Mutating an antibody Fv against a DUF1659 domain

The target was a DUF1659 domain-containing protein from Phascolarctobacterium.

Target sequence (residues cited without a prefix): MKGAENMTVSKNPTSLKLSMDVENGTNSLGAMQTKSTSVGSVRLDAEAAKCLAVTEAIGELMSHAVVNVYVTEKAELDKAE

Starting Fv (heavy chain H: and light chain L:, each numbered sequentially): VH: QVQLVQSGAEVKKPGSSVKVSCKASGGSFSDKVISWVRQAPGQGLEWMGSILPILQMTNYAQKFQGRVTITADESTSTAYMELSSLRSEDTAVYYCARSDHFRFPHWGQGTLVTVSS VL: DIQMTQSPSSVSASVGDRVTITCRASQGIRNYFNWYQQKPGKAPKLLIYAASNLQSGVPSRFSGSGSGTDFTLTISSLQPEDFATYYCQQSFSGYTFGQGTKVEIK

The two are predicted to dock like this:
């Protein structure tokens, strides 16, 4: 069967979630500690710049300096037949 | 240019409530923290609370918890501060301010609220 | 709550004088600290943010220093338009302002 090896694999995003690292004190050596905090789910078409701005504003409202902002994508891998 | 325009002065009786508005223009509204700060005559500045309009998330100073309600209307780019159970010591100029990275570079003109019998 | 204590409460000075205002936080606040100027009947104006950064449009005669608990605002050569009340502010946990320092004409 020529062409059977020509199967495609698709990556189908199903969710995007925002999280952030916020400052959380220092350890016994004086190094800054961070805490990972979930922000919530966002639309699959959300712009990265907007996500960053909103997450930083949440940190500001809560009086926690934001160190990093992450978008986690969950995606399904499928074989097309 | 960011501009914050507040509602006019008010005279209130003890035990009543006041609602002050703050209309923002220039720049985005919904993703910026709006804060409320008051100043009694001859006194210093006192933070009352803040809101992030896109989520309607609030953070209130402990002193005002239970008496203050801060809201925002994204469609009109307007924040509101309502203070209930007014007393004479609530006589003050009330400011709105827009936060930017843990500081207040933009302030409204202030609203005088006078509480008297 | 974090208390912010300014010193002095007032200073009487002449044009051209060097003026120093200090502010002490009741706990460490790193550089989450700002200075504001307020003239009668006006809203406060941001001068210094993050302890030492000059806000856009503010004259270079203003400078800020400090971190942790002790902070200083310096006006290197006082001008007529600098007679005002100055407030420090912590932004580490909520917001707390100092009680103010009034700079007056001698």
């Amino acid at each position: 069967m020529k062409g059977a090896e020509n199967m495609t694999v698709s990556k189908n995003p199903t969710s995007l979630k925002l999280s952030m690292d916020v400052e959380n004190g220092t350890n016994s050596l004086g190094a800054m500690q961070t805490k990972s905090t979930s922000v919530g789910s966002v639309r699959l078409d959300a712009e990265a710049a907007k996500c960053l701005a909103v997450t930083e504003a949440i940190g500001e409202l809560m009086s926690h300096a934001v160190v990093n902002v992450y978008v986690t994508e969950k995606a399904e891998l499928d074989k097309a037949e | 240019q960011v501009q914050l325009v507040q509602s006019g002065a008010e005279v209130k009786k003890p035990g009543s409530s006041v609602k002050v508005s703050c209309k923002a223009s220039g720049g985005s509204f919904s993703d910026k923290v709006i804060s409320w700060v008051r100043q009694a005559p001859g006194q210093g500045l006192e933070w009352m609370g803040s809101i992030l309009p896109i989520l309607q998330m609030t953070n209130y100073a402990q002193k005002f918890q239970g008496r203050v309600t801060i809201t925002a209307d994204e469609s009109t780019s307007t924040a509101y501060m309502e203070l209930s159970s007014l007393r004479s010591e609530d006589t003050a100029v009330y400011y709105c301010a827009r936060s930017d990275h843990f500081r207040f570079p933009h302030w409204g003109q202030g609203t005088l609220v006078t509480v008297s019998s | 709550d974090i208390q912010m204590t300014q010193s002095p409460s007032s200073v009487s000075a002449s044009v051209g004088d060097r003026v120093t205002i200090t502010c002490r936080a009741s706990q460490g606040i790193r550089n989450y600290f700002n200075w504001y100027q307020q003239k009668p009947g006006k809203a406060p104006k941001l001068l210094i943010y993050a302890a030492s950064n000059l806000q856009s449009g503010v004259p270079s005669r203003f400078s800020g220093s400090g971190s942790g608990t002790d902070f200083t605002l310096t006006i290197s050569s006082l001008q007529p338009e600098d007679f005002a009340t100055y407030y420090c502010q912590q932004s580490f946990s909520g917001y707390t302002f100092g009680q103010g320092t009034k700079v007056e004409i001698k």

All structures and binding effects described here were predicted, not measured.

1. The first variant was H:V33I + H:I54W. H:V33, in CDR-H1, lay against A57 and L61 on a target helix, and H:I54, in CDR-H2, against V54. The variant was predicted to bind more tightly and became the running best. H:I33 also reached E60, H:W54 added V39 and I58, and H:D31 settled against K50, A53 and V54. Although some neighboring contacts lapsed, the larger side chains probably covered this hydrophobic surface better.

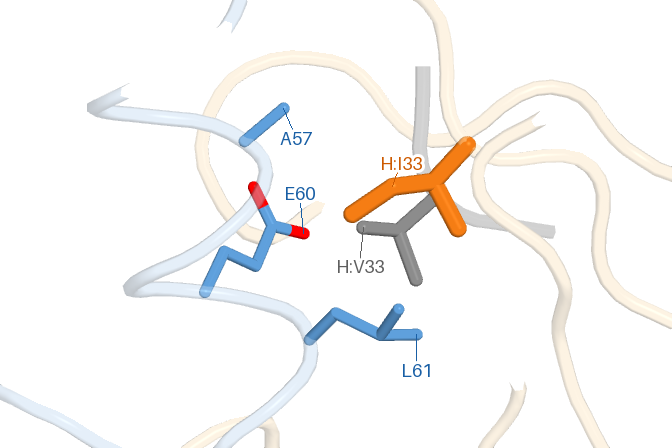
H:V33I is shown beside target A57, E60 and L61, with the old side chain gray, the new one orange and target residues blue. Each close-up shows one of several predicted models, with close polar atoms joined by dashes; a bond that most other predictions lack is treated as absent in the text.

2. In H:N59K + H:F102R + L:G94P, the asparagine had hydrogen-bonded to the L61 backbone, the phenylalanine had rested on E60 and bonded to it through its backbone, and the glycine had grazed S63. The calculation favored this set, and it was carried forward. H:R102 kept the E60 contacts and added a hydrogen bond to the H64 backbone, while L:P94 met L61. These gains may have outweighed the bond lost at H:59.

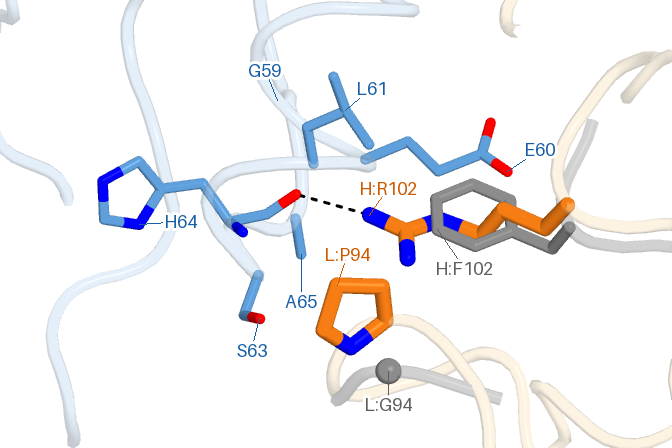
H:F102R and L:G94P appear with target residues G59 to L61 and S63 to A65.

3. Next came H:R102K + L:Y32L + L:S93F. The arginine had engaged E60 and H64, the tyrosine had brushed A65, and the serine had hydrogen-bonded to S63. Predicted binding was much weaker, so the running best stood. H:K102 lost both hydrogen bonds, L:L32 made no lasting contact, and the salt bridge from L:R30 to E23 disappeared. L:F93 reached L61, but L:P94 left it. Positive charge at H:102 was apparently insufficient to preserve this network.

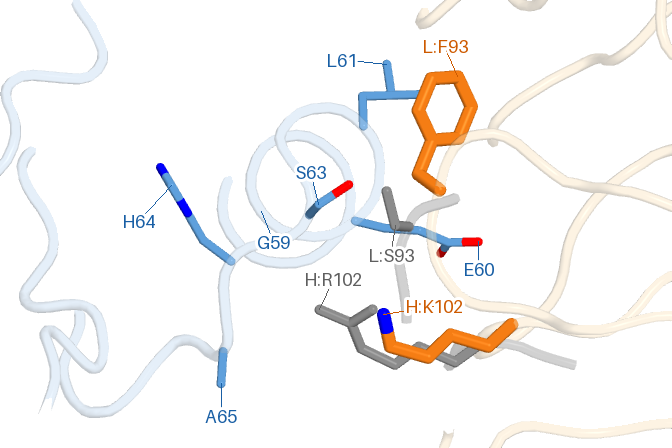
H:R102K and L:S93F are drawn near target E60, L61, S63 and H64.

4. H:I33L + H:S50K replaced the isoleucine lying on A57, E60 and L61 and a CDR-H2 serine at the edge of L61. The variant was strongly disfavored by the calculation and dropped. No reliable complex emerged, leaving no contacts to interpret. A long, charged lysine may have fitted poorly beside L61, though leucine's different branching could also have mattered.

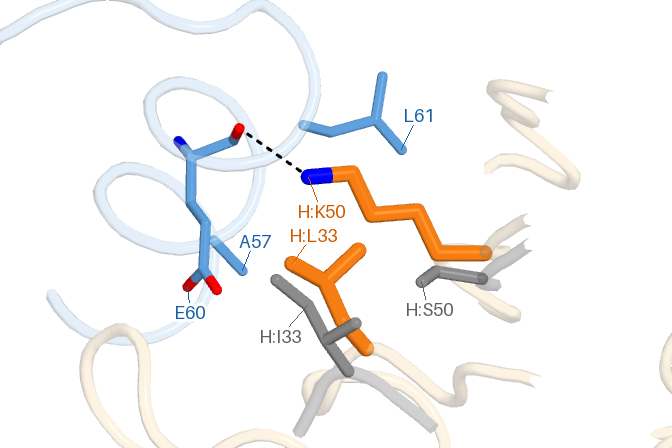
H:I33L and H:S50K are shown with target A57, E60 and L61.

5. H:L52V alone shortened a CDR-H2 side chain that touched A57 and I58. It was predicted to bind more tightly and became the running best. Valine kept both partners, while H:S50 closed on L61 and H:W54 gained A46 and C51. The smaller residue probably let its neighbors sit closer to the target.

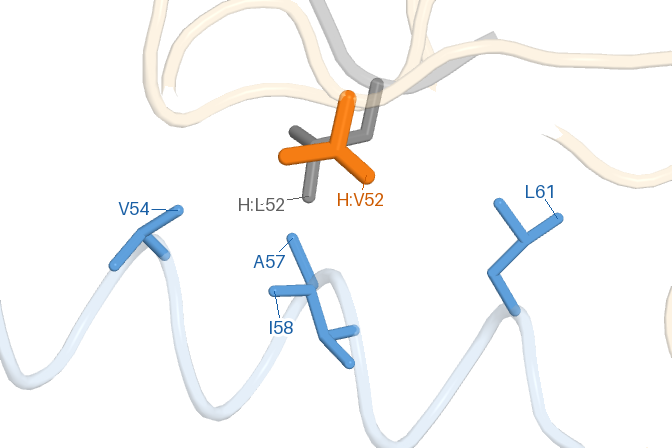
H:L52V is seen against target V54, A57, I58 and L61.

6. H:I33V + H:W54L + L:P94G altered the isoleucine on the helix, the proline on L61, and the tryptophan, which by then spanned V42, A46, K50, C51 and V54. The calculation strongly disfavored the combination, and it was discarded. H:V33 and L:G94 both lost L61, and H:L54 retained only V54. Shrinking all three side chains likely left too much hydrophobic surface uncovered.

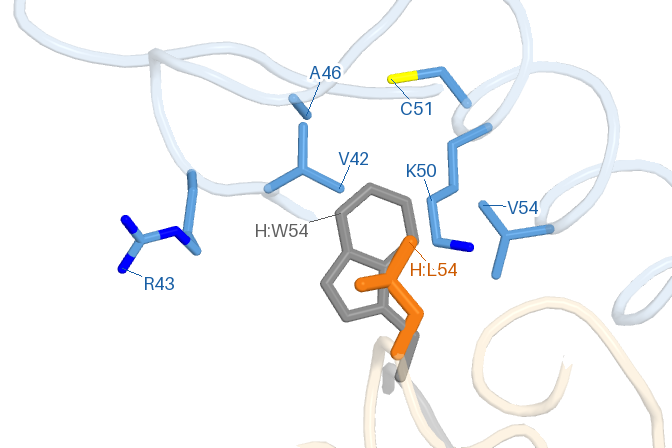
H:W54L is shown among target V42, R43, A46, K50, C51 and V54.

7. H:I33F + H:W54M + L:S93Y + L:P94Y changed the same three positions and the serine bonded to S63. This variant was predicted to bind far more weakly and was not kept. The Fv shifted, both tyrosines reached M62, and H:M54 held only C51 and V54. H:S30 lost its hydrogen bond to K50, and H:D31 left A53 and V54. The new aromatic rings may have displaced CDR-H1 from the helix.

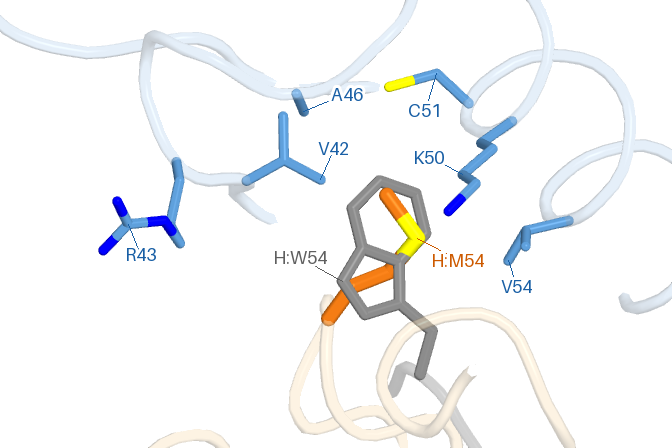
H:W54M is drawn with target V42, R43, A46, K50, C51 and V54.

8. In H:I33S + H:S50Y, both original residues had touched L61, and the isoleucine also A57 and E60. The pair was heavily disfavored by the calculation, leaving the running best unchanged. The Fv could not be placed with confidence. Serine may have removed useful hydrophobic bulk, or tyrosine may have crowded L61.

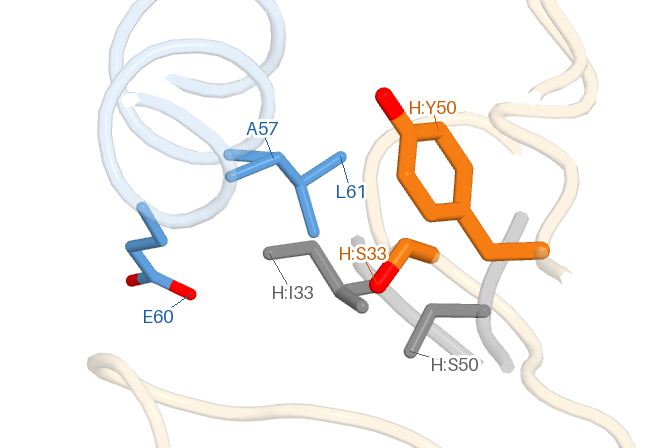
H:I33S and H:S50Y appear beside target A57, E60 and L61.

9. H:V52A + L:F92L + L:S93G replaced the valine on A57 and I58, a phenylalanine skimming S63, and the serine bonded to S63. Much weaker binding was predicted, and the variant was set aside. The complex rearranged, with H:A52 touching L61 instead, L:G93 lacking the hydrogen bond, and CDR-H1 losing K50. Alanine was perhaps too small to fill valine's place, although the lost bond could equally have contributed.

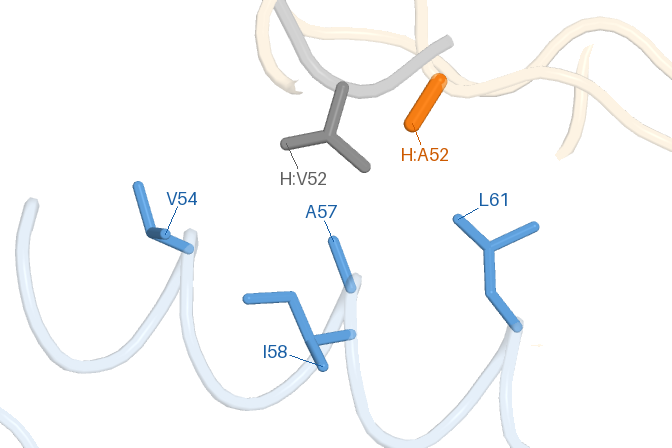
H:V52A is shown with target V54, A57, I58 and L61.

10. H:H101Q + L:Y32W + L:F92K + L:S93N involved three residues with only marginal contacts: the histidine with E56 and E60, the tyrosine with A65, and the phenylalanine with S63. The serine supplied its S63 hydrogen bond. The calculation favored this variant, which became the running best. L:W32 rested on A65 and L:N93 both bonded to and pressed against S63, while H:Q101 and L:K92 stayed peripheral. A closer fit to this target loop was a plausible cause, though no mutation was isolated.

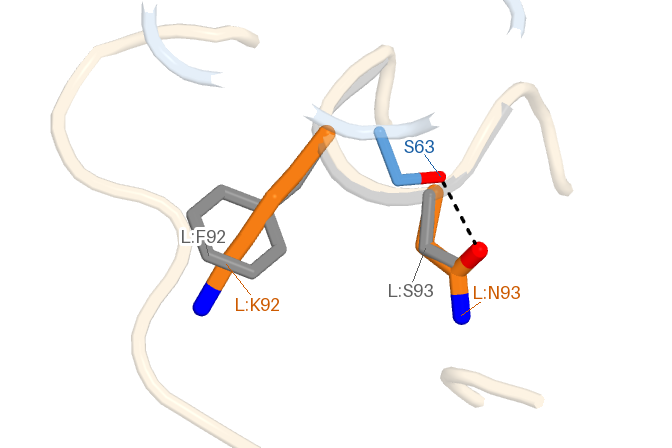
L:S93N and L:F92K are drawn around target S63.

11. L:N93L exchanged the CDR-L3 asparagine bonded to S63 for a nonpolar residue of similar size. The variant was predicted to bind much more weakly, so asparagine stayed. Leucine bonded to S63 only through its backbone and lay against E60 and L61, while L:P94 and H:S50 lost L61 and L:Y95 lost its packing on E60. As phenylalanine may have done in variant 3, it apparently gave up a polar anchor and displaced useful neighbors.

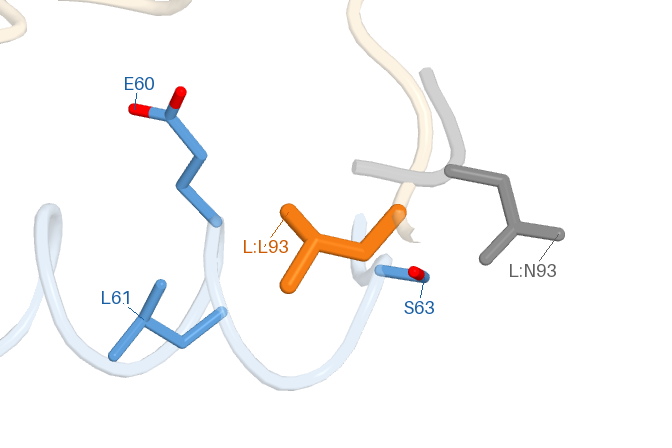
L:N93L is shown beside target E60, L61 and S63.

12. H:I33W + H:L55A + H:R102F changed the isoleucine on A57, E60 and L61, a leucine on I58, and the arginine bonded to E60 and H64. The calculation strongly disfavored it, and none of the mutations was retained. No dependable binding arrangement was found. Phenylalanine at H:102 had been accommodated in the starting design, so crowding by tryptophan or lost cover over I58 seemed likelier causes.

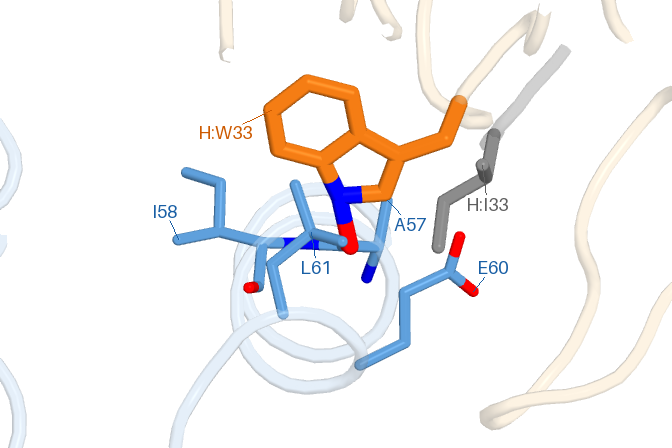
H:I33W appears with target A57, I58, E60 and L61.

13. H:D31H + H:S50K replaced the aspartate lying along K50, A53 and V54 and the serine against L61. Binding was predicted to be far weaker, and the running best held. As in variant 4, which shared H:S50K, the placement of the Fv was uncertain. That recurrence cast suspicion on the lysine, although removing a negative charge near K50 might also have hurt.

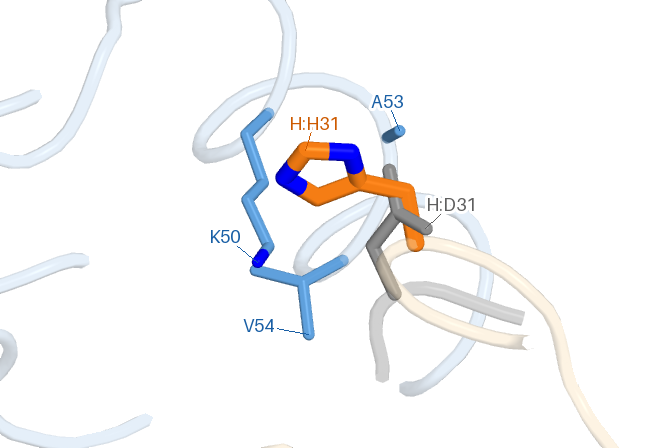
H:D31H, overlaid on the earlier design's pose, is shown with target K50, A53 and V54.

14. H:S30A + H:D31E + H:V52D + H:S99T altered the serine bonded to K50, the aspartate beside it, the valine on A57 and I58, and a serine grazing E60. The set was strongly disfavored by the calculation and abandoned. Without a trustworthy complex, the cause remained open. Burying aspartate against nonpolar residues would be costly, and alanine could not supply serine's hydroxyl.

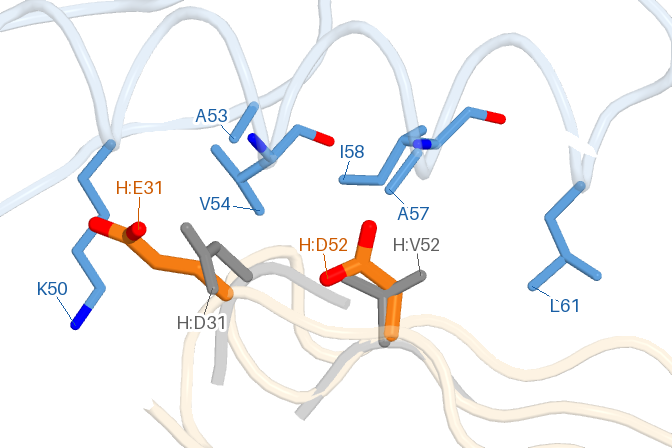
H:V52D and H:D31E, overlaid on the earlier design's pose, are drawn with target K50, A53, V54, A57, I58 and L61.

15. H:V52Y + H:S99R + L:K92I + L:P94N replaced the valine on A57 and I58, the proline on L61, and residues lightly touching E60 (H:S99) and S63 (L:K92). The variant was predicted to bind far more weakly and was not adopted. It too yielded no convincing complex. Tyrosine may have overfilled a site where valine had been favored over leucine, but the other mutations could have contributed.

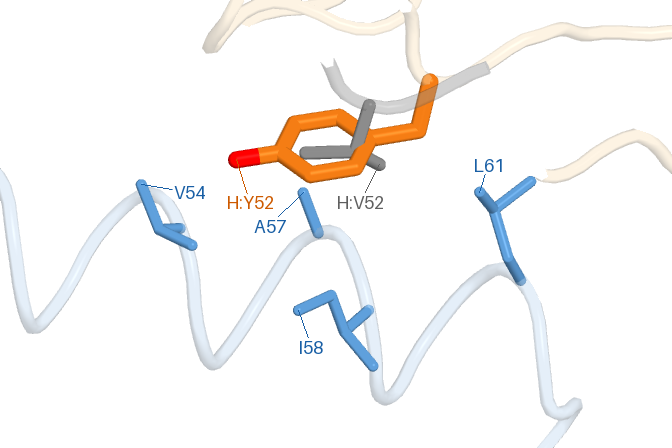
H:V52Y is seen with target V54, A57, I58 and L61.

The best design overall was variant 10, which also carried the mutations of variants 1, 2 and 5. It had a confidently modelled interface and was predicted to bind far more tightly than the starting Fv.

Final sequence: VH: QVQLVQSGAEVKKPGSSVKVSCKASGGSFSDKIISWVRQAPGQGLEWMGSIVPWLQMTKYAQKFQGRVTITADESTSTAYMELSSLRSEDTAVYYCARSDQRRFPHWGQGTLVTVSS VL: DIQMTQSPSSVSASVGDRVTITCRASQGIRNWFNWYQQKPGKAPKLLIYAASNLQSGVPSRFSGSGSGTDFTLTISSLQPEDFATYYCQQSKNPYTFGQGTKVEIK

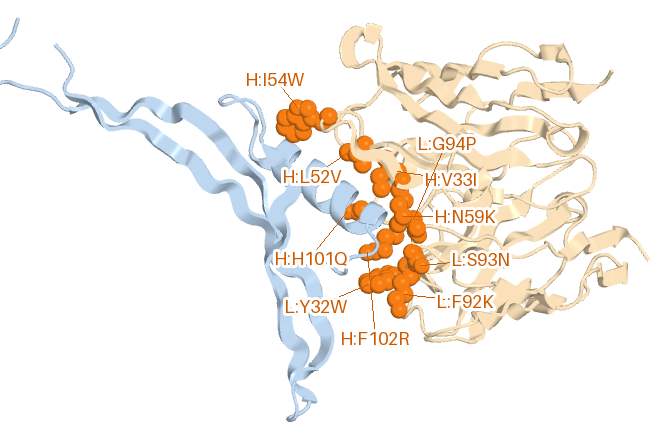
The whole final complex is shown with the target pale blue, the binder pale orange, and side chains that differ from the start as orange spheres.

The predictions favored closely fitted hydrophobic cover along the target helix: isoleucine at H:33 on A57 and L61, compact valine at H:52 on A57 and I58, a broad tryptophan at H:54 over V54 and its surroundings, and proline at L:94 on L61. Around this core they favored polar partners, with H:S30 and H:D31 at K50, H:R102 at E60 and H64, L:Y95 at E60, L:N93 at S63 and L:R30 at E23, plus L:W32 covering A65.

The calculation disfavored variants with a long or bulky residue at H:50, a tiny, charged or aromatic one at H:52, less bulk at H:54, or a hydrophobic side chain at L:93. Only H:L52V and L:N93L were tested alone, so the other preferences remained inferences from combined mutations.